# Reviewing a nanobody interface with ferredoxin

The starting design is a 124-residue nanobody set against an acidic loop surface of ferredoxin, a small electron carrier.

Target sequence: MADLSLKWKQNMHGKMFVDQSCIACDACVLAAPDNFKMDEDEGHAFVSKQPASAEEEAACKEAMDGCPVEAIGDFGEQEEA

Starting design: QVQLVESGGGLVQAGGSLRLSCAASRRDSSIHMRAWFRQAPGKEREFVAKIRHADDATTYGDSVKGRFTISRDKGKNTVYLQMDSLKPEDTAVYYCAAVILEYEYGRPRYYAYWGQGTQVTVSS

A model of the two together, with the target as the first chain:
């Protein structure tokens, strides 16, 4: 499960986020190319745009479900403890 | 399943070099990428380098650019990490990772595998 306290700063503010478990495998960028980008220099993906349509919501869910290391969460607006 | 075995770690003086190897247990044409990560005690895992199998594109973490080089020997199903100009802050356990891409009913599925790690210690 993704860890909100370890989310990357590059994530656009919103519910979707990528945490520091990401291994830069391309799965999320391929599933939701409008919403995720790869930072090749830091070796992780990040949320470049929060989903703004039903299609983007479905794509982001696919990206989250398909991450082999479960680095993507959808609770990015919760307060950290 | 893919088993990954790292080797080449050890103790080296600052300014020195090491070459790490990561052998896969058998050839697997579905391997999407190979990567190196490292973790020092009390720190989070850090990206070091990756190489995509489709085009051999390489990328490097900011802390190692210009000092480390990832390469692949396609014939031996092995990736290497050449580490030059080593610093004490490079001390960590280095992990090899592989990502497998398989298609299930036309849909891509990604699976991650990790090696057991090899210790690199750089003394001042």
């Amino acid at each position: 499960m993704a860890d909100l306290s370890l989310k990357w700063k590059q994530n656009m503010h919103g519910k979707m986020f990528v945490d520091q478990s990401c291994i830069a495998c391309d799965a999320c960028v391929l599933a939701a190319p409008d919403n995720f980008k790869m930072d090749e220099d830091e070796g992780h993906a990040f949320v470049s745009k929060q989903p703004a349509s039903a299609e983007e919501e479905a794509a982001c869910k696919e990206a989250m479900d398909g991450c082999p290391v479960e680095a993507i969460g959808d609770f990015g607006e919760q307060e950290e403890a | 399943q893919v088993q990954l075995v790292e080797s080449g770690g050890g103790l080296v003086q600052a300014g020195g070099s090491l070459r790490l190897s990561c052998a896969a247990s058998r050839r697997d044409s579905s391997i999407h990428m190979r990567a190196w990560f490292r973790q020092a005690p009390g720190k989070e895992r850090e990206f070091v380098a990756k190489i995509r199998h489709a085009d051999d594109a390489t990328t490097y973490g900011d802390s190692v650019k210009g000092r480390f080089t990832i390469s692949r020997d396609k014939g031996k199903n092995t990736v290497y990490l050449q580490m030059d100009s080593l610093k004490p802050e490079d001390t960590a356990v280095y992990y090899c990772a592989a990502v497998i891409l398989e298609y299930e009913y036309g849909r891509p599925r990604y699976y991650a595998y990790w090696g057991q790690g090899t210790q690199v210690t750089v003394s001042s």

Numbering is sequential along each chain and follows no antibody scheme. Every structure and binding effect described here is computed, not measured.

The binder's Met33, Phe37, Val99 and Trp114 cover a nonpolar patch formed by target Ile23, Ala24 and Cys25. In CDR1, His32 hydrogen-bonds to target Asp26 and the Cys25 backbone. From CDR2, Lys50 and Arg52 pair with target Glu40, Arg52 also reaches Asp26, and Thr59 rests against Glu40. In CDR3, Tyr110 and Ala112 lie on target Pro68. Framework residues Phe47 and Lys65 meet the target's Asp41 to Gly43 stretch.

## 1. Position 110

With methionine in place of Tyr110, the binder's predicted hold is about unchanged. The tyrosine lies on target Ala27 and Pro68, while methionine keeps Ala27 and trades Pro68 for Cys25. A long nonpolar chain can apparently stand in for the ring. The starting design remains the current lead.

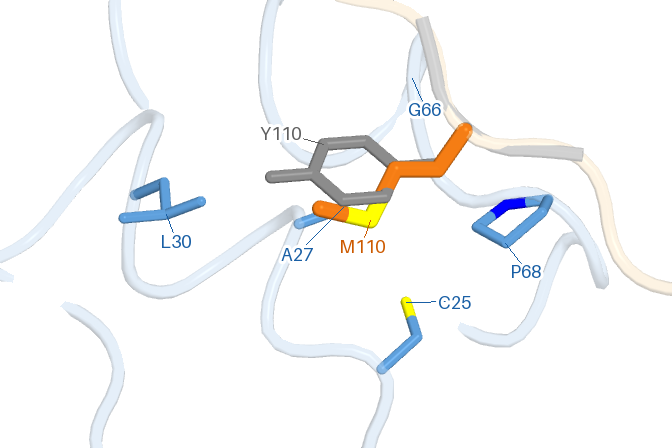
Methionine in place of Tyr110 near target Cys25, Ala27 and Pro68, with the old side chain gray, the new one orange and target residues blue. The close-ups each come from a single predicted structure, whose polar contacts are dashed; some don't hold up in repeat predictions, and the text doesn't count them.

## 2. Position 32

The mutant with asparagine in place of His32 is predicted to bind less tightly than the current lead. Histidine hydrogen-bonds to target Asp26 and the Cys25 backbone, whereas asparagine only grazes Cys25. Though polar, it is probably too short to make those bonds.

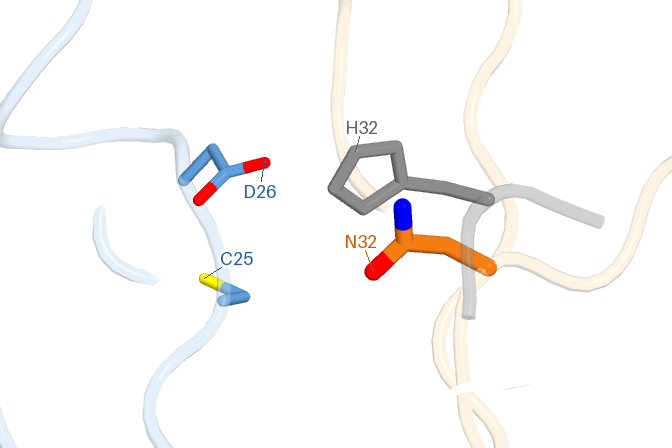
Asparagine in place of His32, beside target Cys25 and Asp26.

## 3. Positions 33 and 99

Tyrosine in place of Met33, with isoleucine in place of Val99, seems to hurt predicted binding badly. The original pair covers target Ile23, Ala24 and Cys25, and the mutant finds no reliable binding position. Both replacements add bulk, so crowding is plausible, but neither is tested alone.

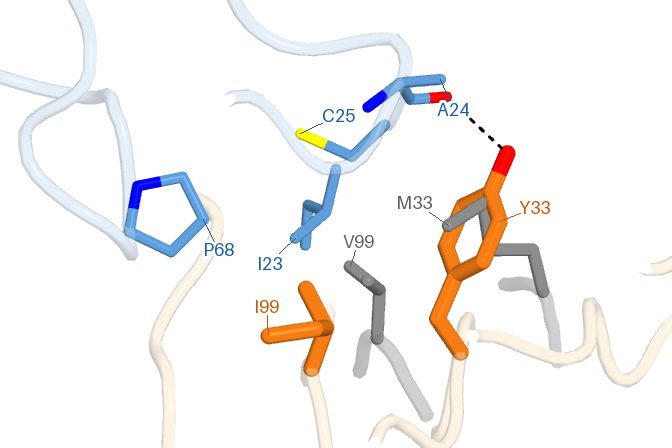
Tyrosine at 33 and isoleucine at 99, with target Ile23, Ala24 and Cys25.

## 4. Position 59

With serine in place of Thr59, the modelled hold is stronger. Threonine only rests against target Glu40, while serine keeps that contact and adds a hydrogen bond. Losing the methyl group may free the hydroxyl to face the carboxylate. This mutant becomes the current lead.

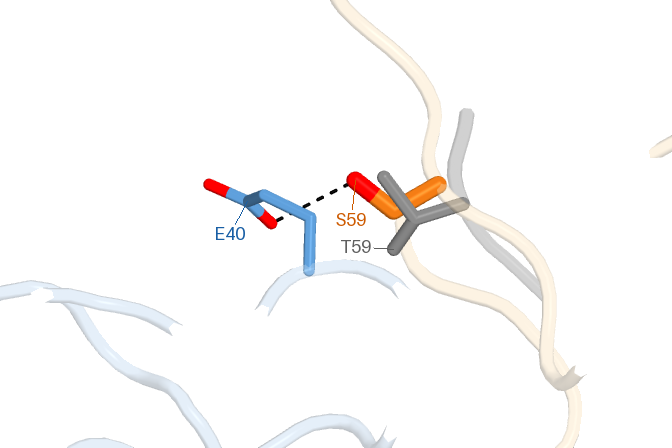
Serine in place of Thr59, beside target Glu40.

## 5. Position 33

The complex with proline in place of Met33 is predicted to be far weaker. Methionine lies across target Ala24 and Cys25, but the mutant has no dependable placement. Proline lacks methionine's reach and constrains the backbone, and either could matter.

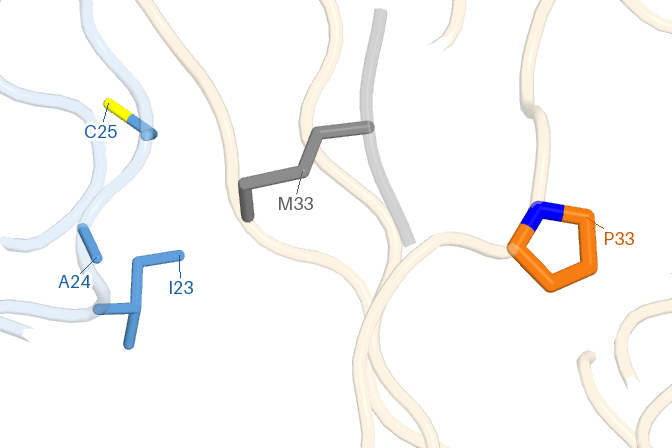
Proline in place of Met33, laid onto the earlier design's pose near target Ile23, Ala24 and Cys25.

## 6. Positions 107, 110 and 111

Aspartate in place of Arg107, threonine in place of Tyr110 and phenylalanine in place of Tyr111 together appear very damaging to computed binding. No trustworthy pose emerges. In the current lead, Arg107 forms a salt bridge with target Glu62, which aspartate would tend to repel. Threonine also offers target Ala27 and Pro68 less surface, while Tyr111 has little contact to lose.

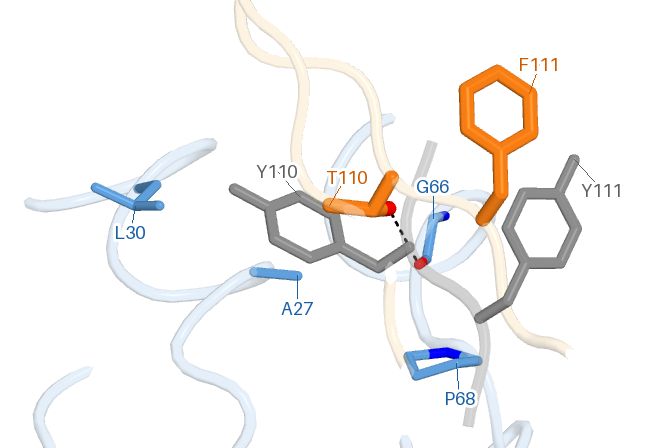
Threonine at 110 and phenylalanine at 111, with target Ala27, Leu30 and Pro68.

## 7. Positions 52, 110 and 111

With serine in place of Arg52, methionine in place of Tyr110 and arginine in place of Tyr111, the predicted hold is far weaker. The mutant's placement is uncertain. Methionine was tolerated alone, so suspicion falls on the other replacements, including the removal of Arg52's salt bridge to target Asp26.

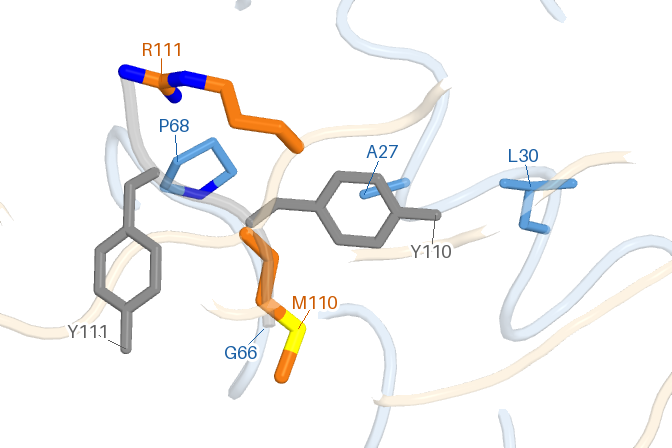
Methionine at 110 and arginine at 111, with target Ala27, Leu30 and Pro68.

## 8. Positions 32 and 110

The mutant with tyrosine in place of His32 and arginine in place of Tyr110 is expected to bind less tightly than the current lead. Tyr32 keeps the hydrogen bond to the target's Cys25 backbone but loses the one to Asp26. Arginine's long chain still lies on target Ala27 and Pro68. Elsewhere, binder Asp62 gains a backbone hydrogen bond with target Asp41, and Arg107 parts from target Glu62. The lost polar contacts may outweigh the gain.

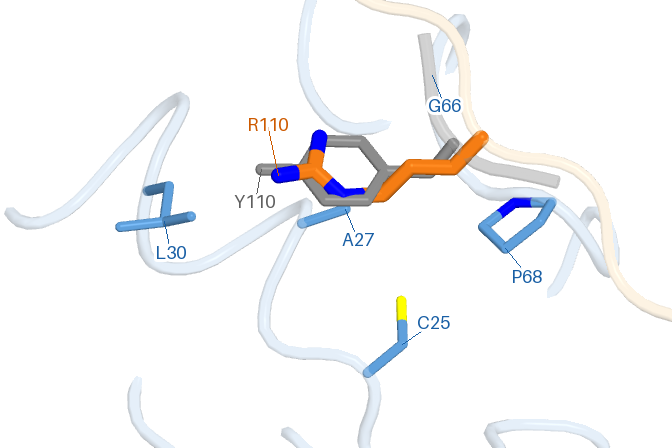
Arginine in place of Tyr110, with target Cys25, Ala27 and Pro68.

## 9. Position 110

Valine in place of Tyr110 seems to hurt predicted binding severely. The mutant settles into no convincing pose. Tyrosine, methionine and arginine can all reach target Ala27, which suggests that this position needs length and that a short, branched, nonpolar side chain is not enough.

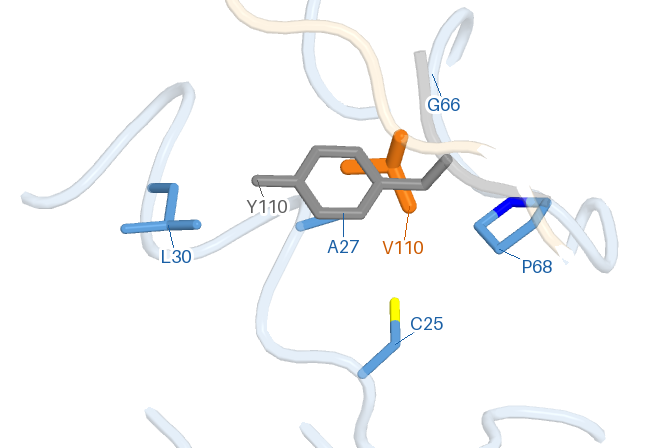
Valine in place of Tyr110, with target Ala27, Leu30 and Pro68.

## 10. Positions 50, 110 and 111

With leucine in place of Lys50, valine in place of Tyr110 and phenylalanine in place of Tyr111, the computed hold is much weaker. The binder docks differently. Lys50's salt bridges to target Asp26 and Glu40 and its hydrogen bond to the Ala24 backbone give way to leucine resting on Ile23 and Cys25. Val110 moves to target Glu62 and Gly66, and Phe111 makes no lasting contact. Since valine is harmful alone, leucine's share is unclear.

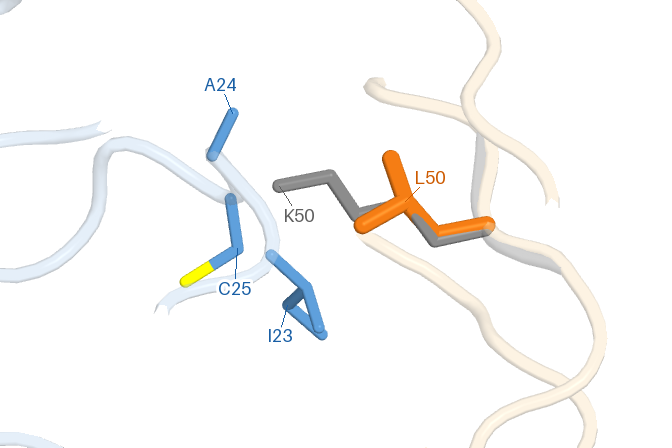
Leucine in place of Lys50 near target Ile23, Ala24 and Cys25, with the old binder laid onto the new pose.

## 11. Positions 99 and 110

The complex with leucine in place of Val99 and arginine in place of Tyr110 is predicted to be far looser. Its geometry is unresolved. Arg110 kept its contacts in mutant 8, so the likelier problem is that leucine fits poorly where valine meets target Ile23 and Cys25.

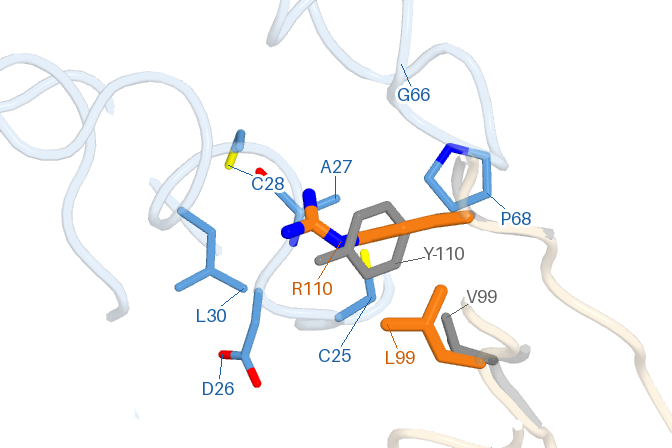
Leucine at 99 and arginine at 110, laid onto the earlier design's pose near target Cys25, Ala27 and Pro68.

## 12. Positions 33, 59 and 112

Asparagine in place of Met33, threonine in place of Ser59 and valine in place of Ala112 look very costly to modelled binding. No reliable pose is found. Threonine merely restores the starting residue. More probably, asparagine is too polar for target Ala24 and Cys25, or valine crowds target Pro68.

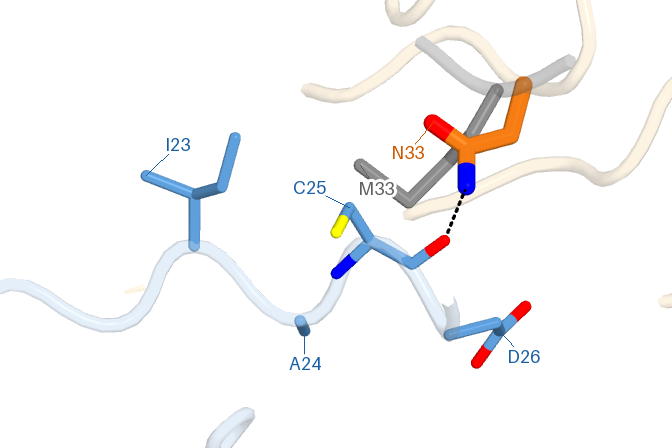
Asparagine in place of Met33, with target Ile23, Ala24 and Cys25.

## 13. Positions 32, 59 and 110

With tyrosine in place of His32, valine in place of Ser59 and aspartate in place of Tyr110, the predicted hold is far weaker. The binder cannot be placed with confidence. Valine has no hydroxyl for target Glu40, aspartate brings a short, charged group to target Ala27 and Pro68, and tyrosine may again miss target Asp26. Any of these could contribute.

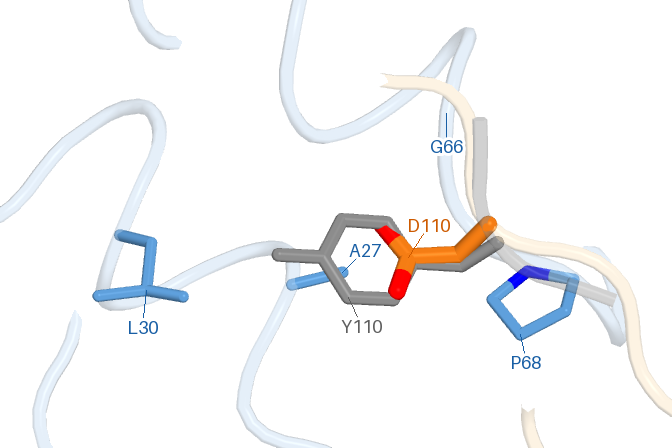
Aspartate in place of Tyr110, with target Ala27, Leu30 and Pro68.

## 14. Positions 50, 52 and 59

The mutant with arginine in place of Lys50, leucine in place of Arg52 and asparagine in place of Ser59 is predicted to bind more tightly than the current lead. Arg50 preserves the salt bridges to target Asp26 and Glu40 and the bond to the Ala24 backbone. Asn59, like serine, hydrogen-bonds to Glu40. Leu52 only brushes Asp26, giving up a salt bridge, and His32 loses its bond to that residue, while Met33 gains target Ile23. These contacts do not readily explain the improvement. All three replacements pass into the new lead.

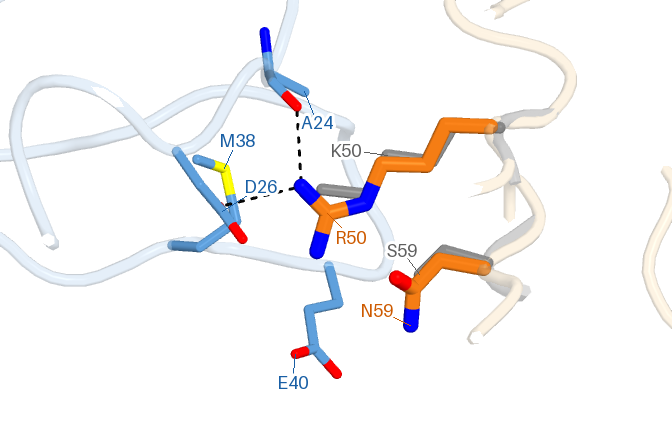
Arginine at 50 and asparagine at 59, with target Ala24, Asp26 and Glu40.

## 15. Positions 33, 50 and 99

Leucine in place of Met33, methionine in place of Arg50 and threonine in place of Val99 seem to hurt computed binding greatly. The mutant lacks a credible pose. Methionine cannot form salt bridges with target Asp26 and Glu40, and the other replacements alter the shape and polarity of the surface over target Ile23 to Cys25. Their effects cannot be separated.

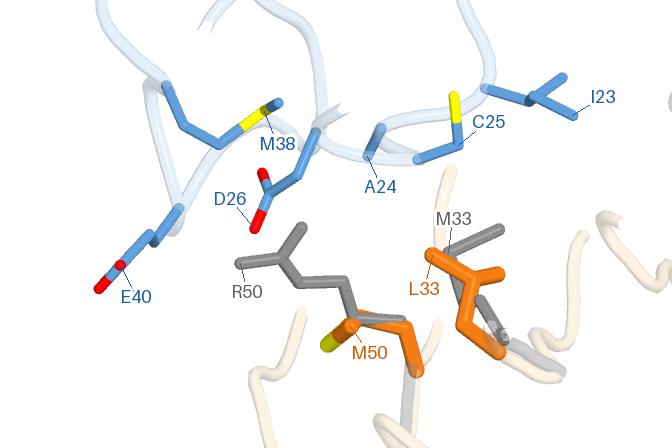
Leucine at 33 and methionine at 50, laid onto the earlier design's pose near target Ala24, Cys25, Asp26 and Glu40.

## 16. Positions 32 and 52

With tyrosine in place of both His32 and Leu52, the modelled hold is much weaker. Both rings lie against target Asp26 and hydrogen-bond to it. However, position 32 loses its bond to the target's Cys25 backbone, and framework Arg45 loses its bonds to the backbone of target Gln20 and Cys22. Fitting both rings around one aspartate may shift the binder unfavorably.

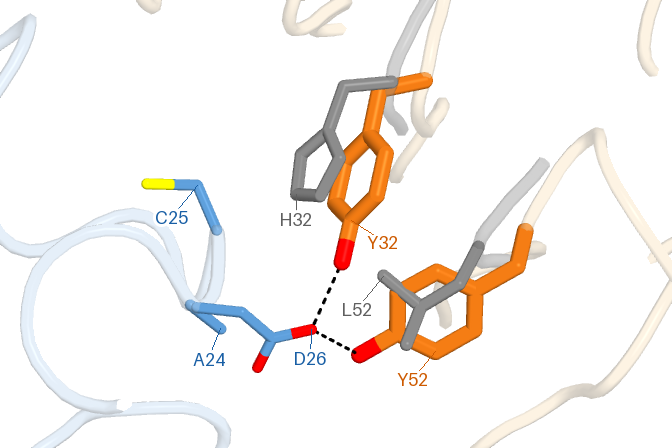
Tyrosines at 32 and 52, with target Ala24, Cys25 and Asp26.

## 17. Positions 50 and 52

The complex with lysine in place of Arg50 and tyrosine in place of Leu52 is predicted to be tighter than the current lead's. Tyrosine rests on target Asp26, which leucine hardly reached. Lysine keeps target Glu40 and the Ala24 backbone but releases Asp26. His32 switches from the target's Cys25 backbone to Asp26, and Phe47 gains target Ala24, while Met33 loses target Ile23 and Arg45 loses target Gln20. Tyr52 evidently fits alongside His32 and Lys50, and the pair of replacements carries forward.

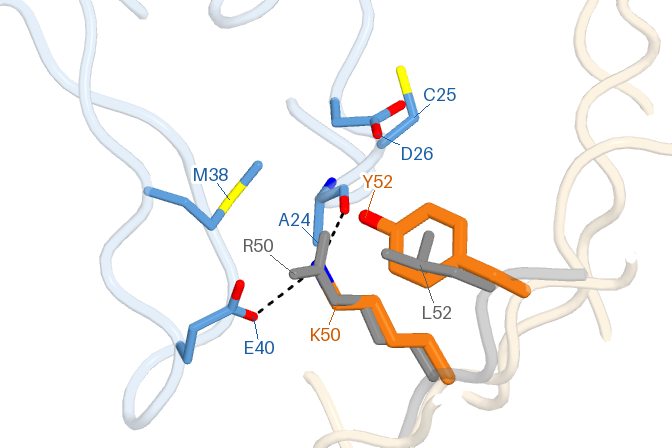
Lysine at 50 and tyrosine at 52, with target Ala24, Asp26 and Glu40.

## 18. Positions 52, 55 and 59

Threonine in place of Tyr52, asparagine in place of Asp55 and threonine in place of Asn59 appear to hurt predicted binding. Thr52 scarcely reaches target Asp26, Thr59 still rests on target Glu40, and position 55 has no steady contact either way. Met33 and Phe47 both lose target Ala24, although His32 regains the target's Cys25 backbone. Reduced packing is a plausible cause.

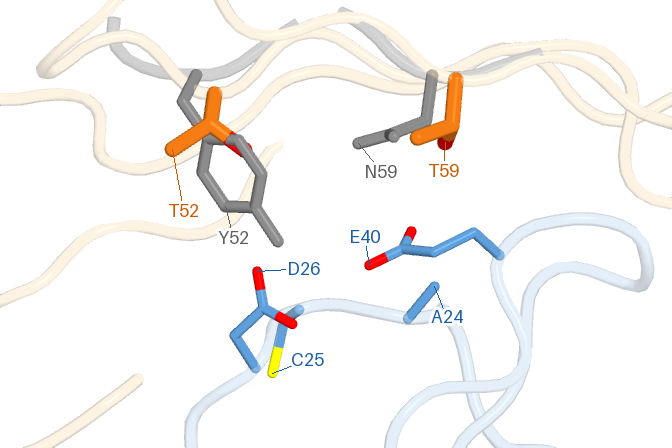
Threonines at 52 and 59, with target Ala24, Asp26 and Glu40.

## 19. Position 52

With glycine in place of Tyr52, the predicted hold is far weaker. The packing on target Asp26 disappears, His32 swaps its bond to Asp26 for one to the Cys25 backbone, and Phe47 leaves target Ala24. This single replacement suggests that the ring also supports neighboring contacts, though glycine may loosen CDR2 as well.

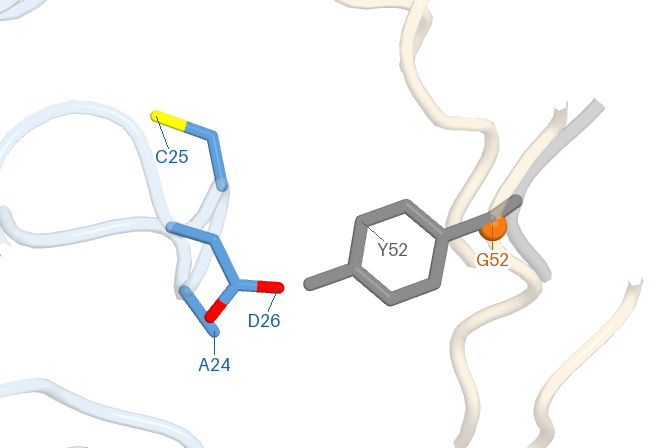
Glycine in place of Tyr52, with target Ala24, Cys25 and Asp26.

## What this target wants

The best design is mutant 17, which differs from the start by tyrosine in place of Arg52 and asparagine in place of Thr59. Its interface is modelled with confidence, and it is predicted to bind far better than the starting design.

Final design: QVQLVESGGGLVQAGGSLRLSCAASRRDSSIHMRAWFRQAPGKEREFVAKIYHADDATNYGDSVKGRFTISRDKGKNTVYLQMDSLKPEDTAVYYCAAVILEYEYGRPRYYAYWGQGTQVTVSS

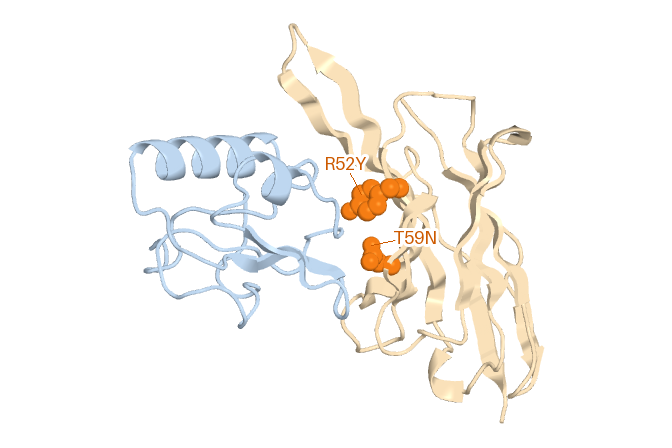
The whole final complex, with the target pale blue, the binder pale orange and the side chains that differ from the start as orange spheres.

The predictions favor keeping Met33 and Val99 over the target's Ile23 to Cys25 patch. Every mutant that changes either fares far worse, though only proline at 33 is tested alone. Framework Phe37, Phe47, Lys65 and Trp114 also contact the target but are never varied.

At the target's acidic Asp26 and Glu40, the predictions favor histidine at binder position 32, lysine or arginine at 50, and a small polar residue such as serine or asparagine at 59. Position 52 suits a substantial side chain that need not be charged, with tyrosine in the best combination. Over target Ala27 and Pro68, they favor a long side chain at 110, such as tyrosine or methionine, with Ala112 nearby.

The changes to avoid, on these predictions, are short residues at 52 or 110, loss of the positive charge at 50, asparagine at 32, and tyrosines at 32 and 52 together.